A binder for the type IV pilus assembly protein PilZ of Desulfonatronospira faces a chemically mixed surface. Along one target helix, greasy side chains lie among charged and polar ones, so a partner must cover the hydrophobic patches without stranding groups that need water or a hydrogen bond.

Target sequence: MSDFFGEFNFDYETGTRRRAYRISIPGLYVRIRGLEHAFPVQDISATGVAFENTYRQHLDYQPGDEMELDLLIKDRTYLEELKALLVRHRDFMLACEFHDLGLRQEAGLDKLVLEVQKKWIAAKKKKRAEEKNEKT

Starting minibinder: SRQEFIDENFDLLIEATEDDEELVNIFKRLKREARRGRKREARKEVEKIMERVEETADKEDENTKLILNLIHLAIHLLQ

Predicted structure:
């Protein structure tokens, strides 16, 4: 239970199962305001994001630090200035919780998560169709 | 709009659970109830489904993860 949702969802705060489940998208990146490089997103939800410091550079951020994040799809900025609290920084992985998002930011994040889920369902159907053809 | 997101999210839930006739019928009903404005009631029923899935399913399974993602988004949208 704690392996996938546990530590990250625990830091979301509440005693209930209202935490969002994380998803990933090829081509989704996060850029921390003030830094030049964008980092690949490992997981994203309506309430948080986890991304990898693929440059393996020292990032002087600790849990509890406030950050502003931009979300990029491919090479274009999708959402800007997302306020986030760093919850976990371990093994070149950073996990953040969004807070104080505006209505436009919330709607954009909801749309993004929904679109990723659509793509995942489509990929699942394609794989199932390929498996059926392979057996026949 | 938010209602369009709710509708689409339920459509995806129905698609993701197509092999379970009971769940398909439940999500179809909840979609109708949310469209009629009974969002709080629909959210409570989705939360019960979430609890059942979390108790019984292999959370390492990718299809289960997808279903839980859709459920969590539904709860968020139905606030």
């Amino acid at each position: 239970m704690s392996d996938f949702f546990g530590e990250f969802n625990f830091d979301y705060e509440t005693g209930t199962r209202r935490r969002a489940y994380r998803i990933s998208i090829p081509g989704l990146y996060v850029r921390i305001r003030g830094l030049e490089h964008a980092f690949p997103v490992q997981d994203i939800s309506a309430t948080g994001v986890a991304f990898e410091n693929t440059y393996r550079q020292h990032l002087d951020y600790q849990p509890g630090d406030e950050m502003e994040l931009d979300l990029l799809i491919k090479d274009r900025t999708y959402l800007e200035e997302l306020k986030a609290l760093l919850v976990r920084h371990r093994d070149f992985m950073l996990a953040c919780e969004f807070h104080d998002l505006g209505l436009r930011q919330e709607a954009g994040l909801d749309k993004l998560v929904l679109e990723v889920q659509k793509k995942w369902i489509a990929a699942k159907k394609k794989k199932r169709a390929e498996e059926k053809n392979e057996k026949t | 709009s938010r209602q369009e997101f709710i509708d689409e999210n339920f459509d995806l839930l129905i698609e993701a659970t197509e092999d379970d006739e009971e769940l398909v019928n439940i999500f179809k009903r909840l979609k109708r109830e949310a469209r009629r404005g009974r969002k709080r009631e629909a959210r409570k029923e989705v939360e019960k489904i979430m609890e059942r899935v979390e108790e019984t399913a292999d959370k390492e399974d990718e299809n289960t993860k997808l279903i839980l993602n859709l459920i969590h988004l539904a709860i968020h949208l139905l606030q």

The starting design met this surface mainly with its first and fourth helices. Every structure and effect described here was predicted by computer, and no binding was measured. Each step was compared with the baseline, the best design up to that point.

The first step combined Phe5→Tyr and Glu54→Pro. Phe5 had rested against the target's Asp110, Lys111 and Leu114, while Glu54, in the third helix, had no steady contact. The variant was predicted to be less able to bind, and the baseline stood. No reliable pose emerged. Proline may have disturbed its helix, or the added hydroxyl may have fitted poorly.

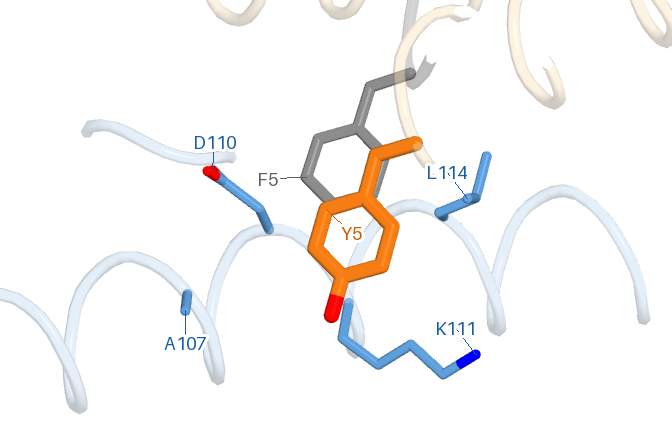
Phe5→Tyr beside target Asp110, Lys111 and Leu114, with the old side chain gray, the new one orange and target residues blue. Each close-up shows one of several predicted models, with close polar atoms joined by dashes; the text goes by what most predictions agree on, which may be fewer bonds.

Next came Glu62→Met and Asn69→Leu, in the fourth helix, where the old residues touched target Trp120 and Tyr21 respectively. Under these swaps the modelled interface became much weaker, and both were dropped. The binder could not be placed with confidence. Each swap replaced a polar group with a greasy one, but their effects could not be separated.

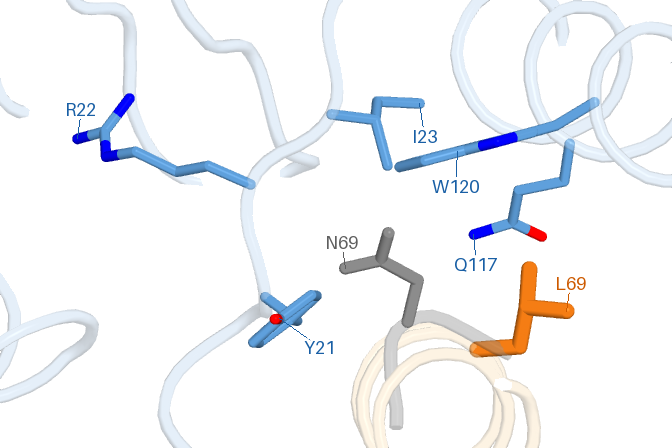
Asn69→Leu, laid onto the earlier pose, near target Tyr21, Gln117 and Trp120.

Leu73→His altered a fourth-helix residue that lay on the target's Val113 and Leu114. Once it was made, the predicted interaction was greatly strengthened, and this design became the baseline. His73 kept those contacts and hydrogen-bonded to target Asp110 and Gln117. The pose shifted, letting binder Asn69 reach Gln117 and Trp120, although binder His76 lost its bond to Asp110. Histidine probably suited this spot because its ring could cover a hydrophobic patch while its nitrogens served the polar rim.

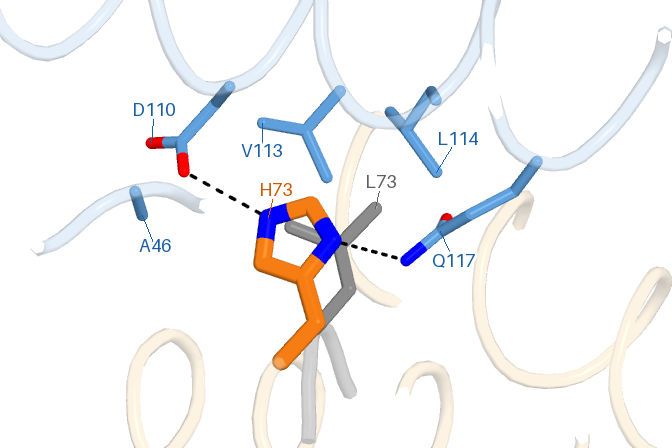
Leu73→His among target Asp110, Val113, Leu114 and Gln117.

Glu15→Gln and Glu18→Arg followed. Glu15, in the first helix, had touched target Ile121 and formed a salt bridge with Lys125, and Glu18, in the adjoining loop, had paired with target Arg128. Computed binding stayed about level, so the baseline was retained. Gln15 only grazed its neighbors and Arg18 found no steady partner. The lost salt bridges had apparently been worth little, as is common where water competes for charges.

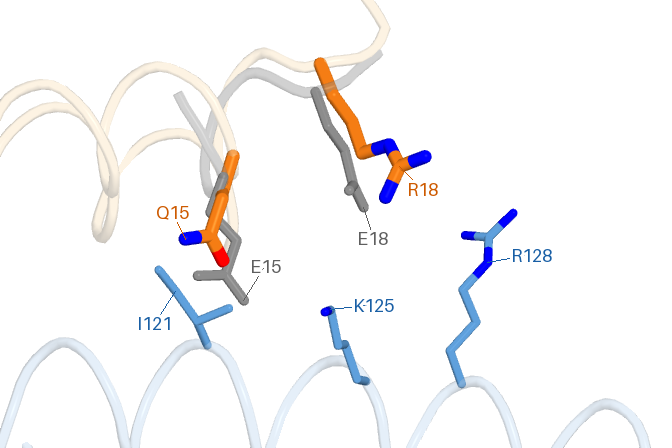
Glu15→Gln and Glu18→Arg near target Ile121, Lys125 and Arg128.

The next step paired Glu8→Thr with His73→Asn. Glu8, in the first helix, had touched target Leu114 and bridged to Lys118, while His73 had bonded to Asp110 and Gln117. The pair seemed to diminish predicted affinity sharply and was discarded. Thr8 kept only Leu114, and Asn73 made no more than glancing contacts. Asparagine was probably too small to replace the ring, though the swap at position 8 may have contributed.

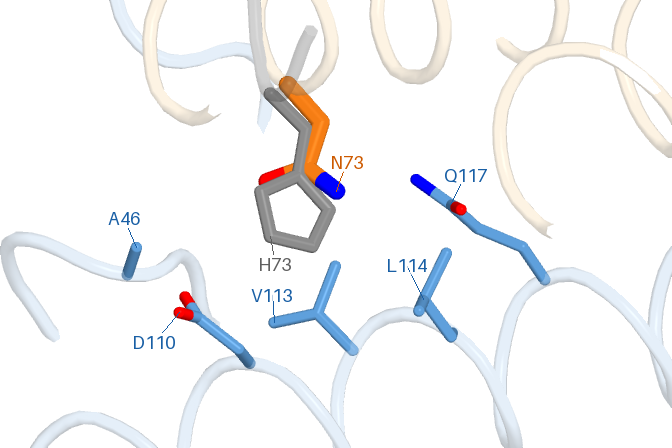
His73→Asn near target Ala46, Val113, Leu114 and Gln117.

Glu15→Pro and Asn69→Arg removed, respectively, the bridge to target Lys125 and a side chain that bonded to target Gln117 and touched Phe8 and Trp120. This variant was expected to be far less able to bind, and it was set aside. It gave no dependable pose. Since glutamine had been tolerated at position 15, the lost charge was an unlikely cause. Proline's strain on the helix or arginine's length was more plausible.

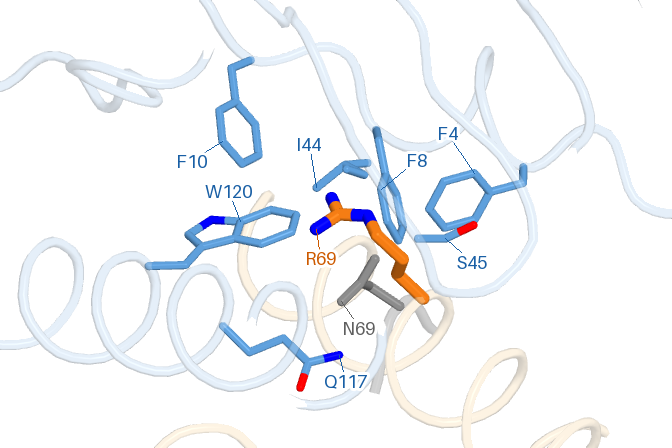
Asn69→Arg, laid onto the earlier pose, near target Phe8, Ile44, Gln117 and Trp120.

Leu70→Ile reshaped a fourth-helix side chain lying against target Gln117. The modelled interface became neither stronger nor weaker, and the baseline held. In a shifted pose, Ile70 and binder Ala16 reached target Ile121, while Asn69 left Trp120. The gains and the loss may have cancelled.

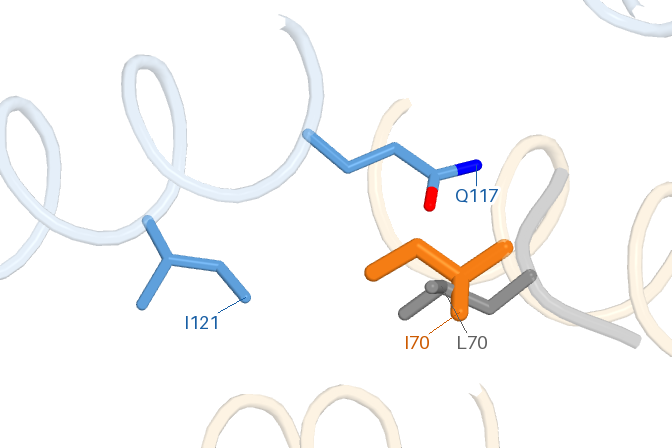
Leu70→Ile beside target Gln117 and Ile121.

Glu8→Asp shortened the partner of target Lys118, and Leu66→Trp enlarged a fourth-helix residue seated on target Trp120 and Ile121. Once both were made, the predicted interaction was undermined, and neither was kept. Asp8 scarcely reached the target. Trp66 touched target Ile23, Val116, Gln117 and Trp120, but the pose moved and His73 lost its bond to Gln117. The large indole may have won its contacts at the expense of the neighboring fit, although Asp8 could not be excluded.

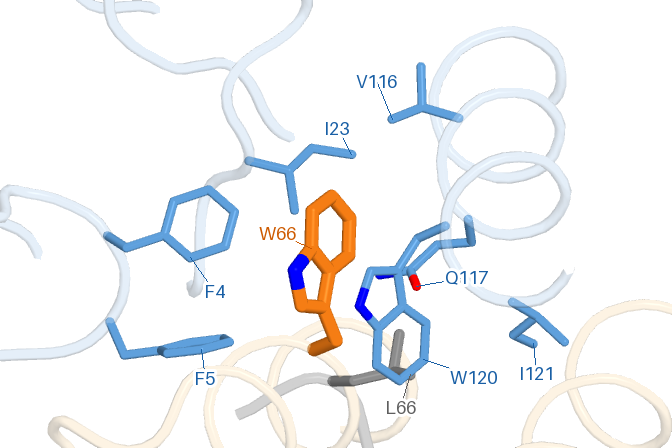
Leu66→Trp among target Ile23, Val116, Gln117, Trp120 and Ile121.

Leu77→Ile changed a residue at the end of the fourth helix that leaned on target Asp110. Computed binding went down, so leucine stayed. Ile77 barely met Asp110. Isoleucine branches closer to the backbone, which probably kept it from filling the same space.

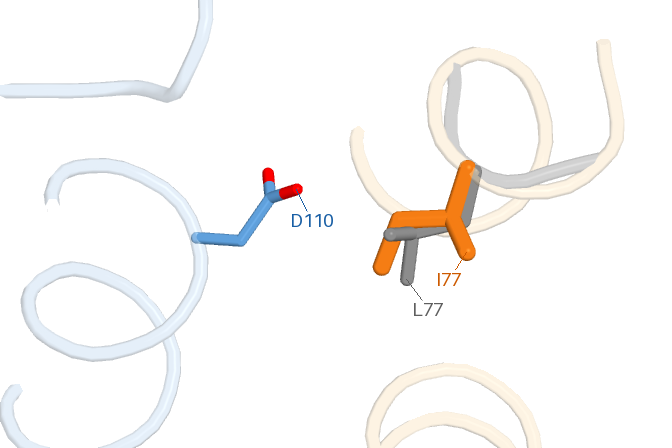
Leu77→Ile beside target Asp110, with the old binder laid onto the new pose.

Glu62→Asp and Lys65→Arg both conserved charge. Glu62 had by then only brushed target Trp120, while Lys65 lay against target Glu7 and Trp120. The swaps seemed to leave predicted affinity intact and were not adopted. Asp62 remained marginal, and Arg65 turned to target Tyr12, suggesting that this edge of the interface accepted more than one arrangement.

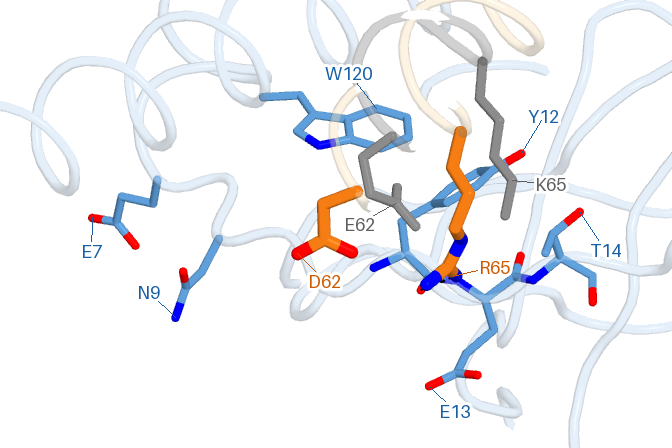
Lys65→Arg and Glu62→Asp near target Glu7, Tyr12 and Trp120.

Leu70→Ile then returned alongside Leu68→Thr. Leu70 had contacted target Gln117, and Leu68, in the same helix, had hardly touched target Glu7. The variant was predicted to be better able to bind and became the baseline. Ile70 still lay on Gln117, and Thr68 had no steady contact. Because Ile70 alone had been neutral, the gain presumably came from Thr68 or from the combination, but the contacts did not explain it.

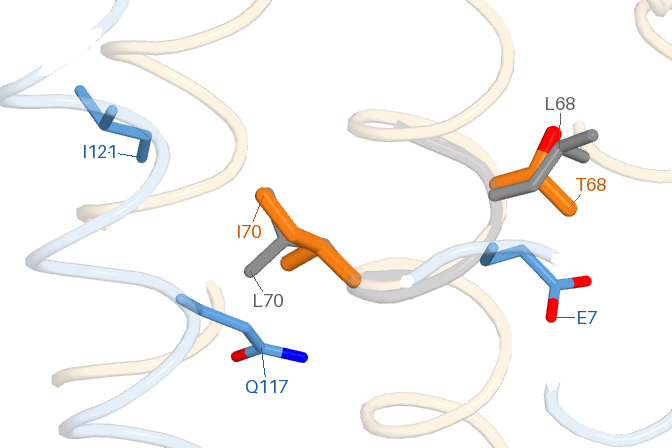
Leu70→Ile and Leu68→Thr near target Glu7, Gln117 and Ile121.

Leu66→Phe came with His76→Ser. Leu66 had covered target Trp120 and Ile121, and His76, in the fourth helix, had rested on target Ala46. Under this pair the modelled interface became far weaker, and the baseline stood. No trustworthy pose was found. A rigid ring at 66 may have fitted badly, or the small serine may have left Ala46 uncovered.

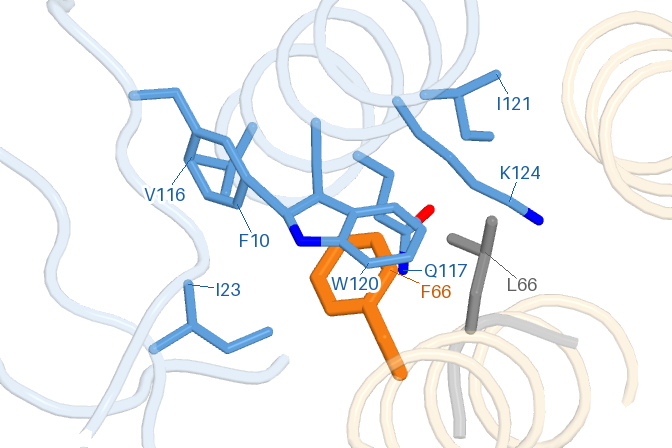
Leu66→Phe near target Val116, Gln117, Trp120 and Ile121.

Ala42→Val, at a third-helix position with no steady target contact, accompanied Asn69→His, where asparagine had bonded to target Gln117 and touched Trp120. Once these were made, the predicted interaction was strengthened, and both entered the baseline. His69 kept those partners and added hydrogen bonds to target Asp43 and the backbone of Ile44, thus linking the target's helix to a nearby strand. Val42 made no steady contact either. A compact ring able to donate and accept hydrogen bonds was the likelier source of the gain, though a stabilizing effect of valine remained possible.

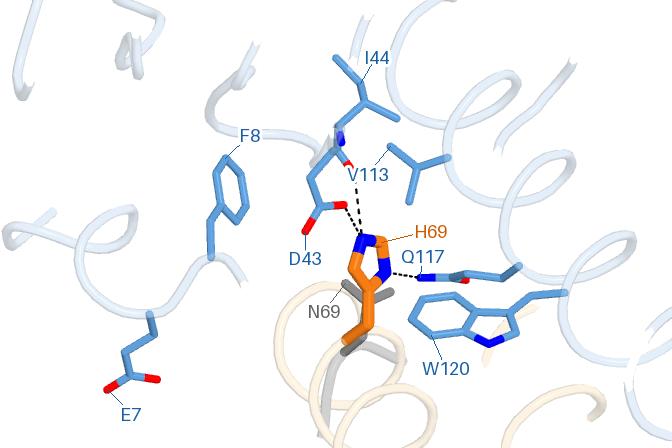
Asn69→His among target Asp43, Ile44, Gln117 and Trp120.

Glu54→Arg and the C-terminal Gln79→Asn changed residues with no steady hold on the target. Computed binding stayed put, and so did the baseline. Arg54 formed a salt bridge with target Glu7, while Asn79 remained free. The new ion pair was probably too peripheral to matter.

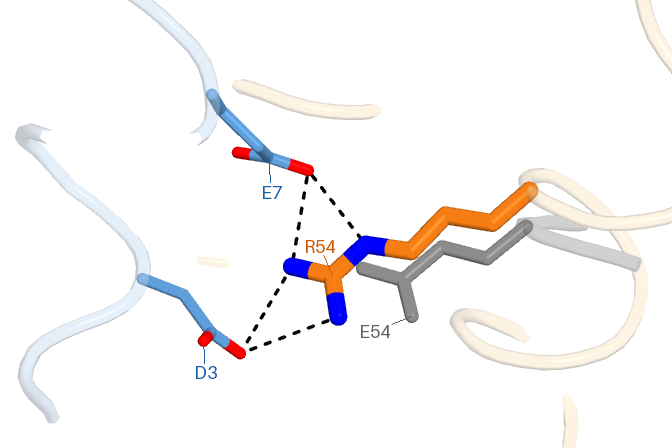
Glu54→Arg near target Asp3 and Glu7.

Glu8→Arg reversed the charge facing target Lys118, and Leu66→Tyr replaced a residue touching target Trp120, Ile121 and Lys124. Together they seemed to leave predicted affinity unchanged, and they were not carried forward. Arg8 lost the salt bridge but kept Leu114, and Tyr66 still covered Trp120 and Ile121. Unless the two effects offset each other, the bridge was dispensable and position 66 could hold an aromatic ring, so size alone did not explain the earlier results there.

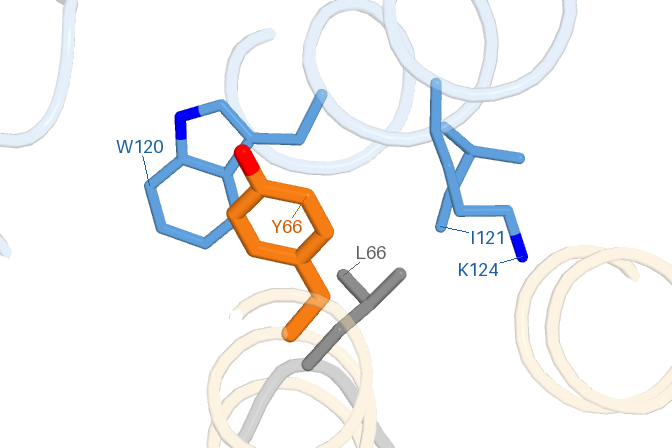
Leu66→Tyr beside target Trp120, Ile121 and Lys124.

Arg2→Tyr altered a residue near the binder's N-terminus that had no steady target contact. The variant was expected to be just as able to bind, and the baseline remained. Tyr2 only skimmed target Asp110, presumably burying too little surface to count.

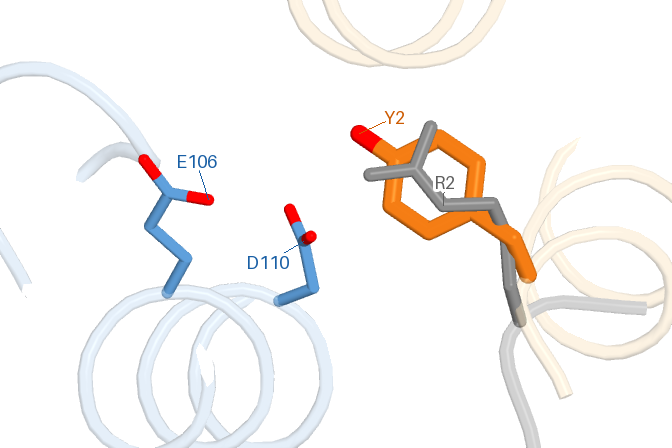
Arg2→Tyr near target Glu106 and Asp110.

The best design therefore carried Ala42→Val, Leu68→Thr, Asn69→His, Leu70→Ile and Leu73→His. Its interface was modelled with confidence, and it was predicted to bind far better than the starting design.

Final sequence: SRQEFIDENFDLLIEATEDDEELVNIFKRLKREARRGRKREVRKEVEKIMERVEETADKEDENTKLITHIIHHAIHLLQ

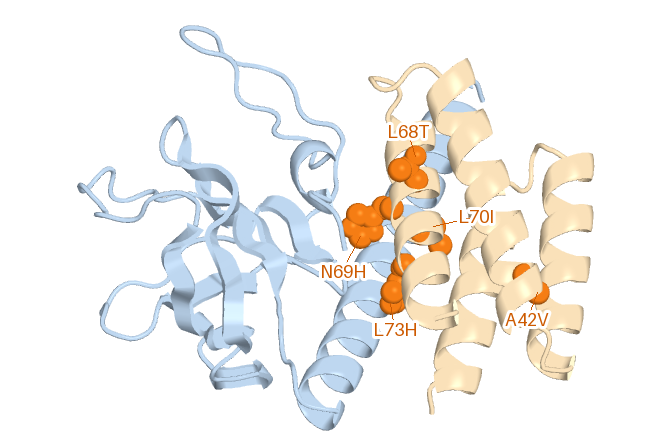
The final complex, with the target pale blue, the binder pale orange and side chains that differ from the start as orange spheres.

The predictions favored a binder that combined packing with hydrogen bonding at the center of the site. Histidine at 73 had the clearest support, covering target Val113 and Leu114 while bonding to Asp110. Histidine at 69, one helical turn away, joined target Asp43, Ile44 and Gln117 and lay against Trp120. Around this pair, the binder's Phe5, Leu12, Leu66 and Ile70 provided hydrophobic cover along the target helix, His76 rested on target Ala46, and position 77 preferred leucine to isoleucine. Threonine at 68 was favored in company with Ile70, for no evident reason.

Peripheral salt bridges could be lost or added with little predicted effect. Apart from isoleucine at 77, the swaps to avoid were all seen in pairs, so each warning was provisional: proline within a helix, asparagine at 73, leucine or arginine at 69, serine at 76, and tryptophan or phenylalanine at 66.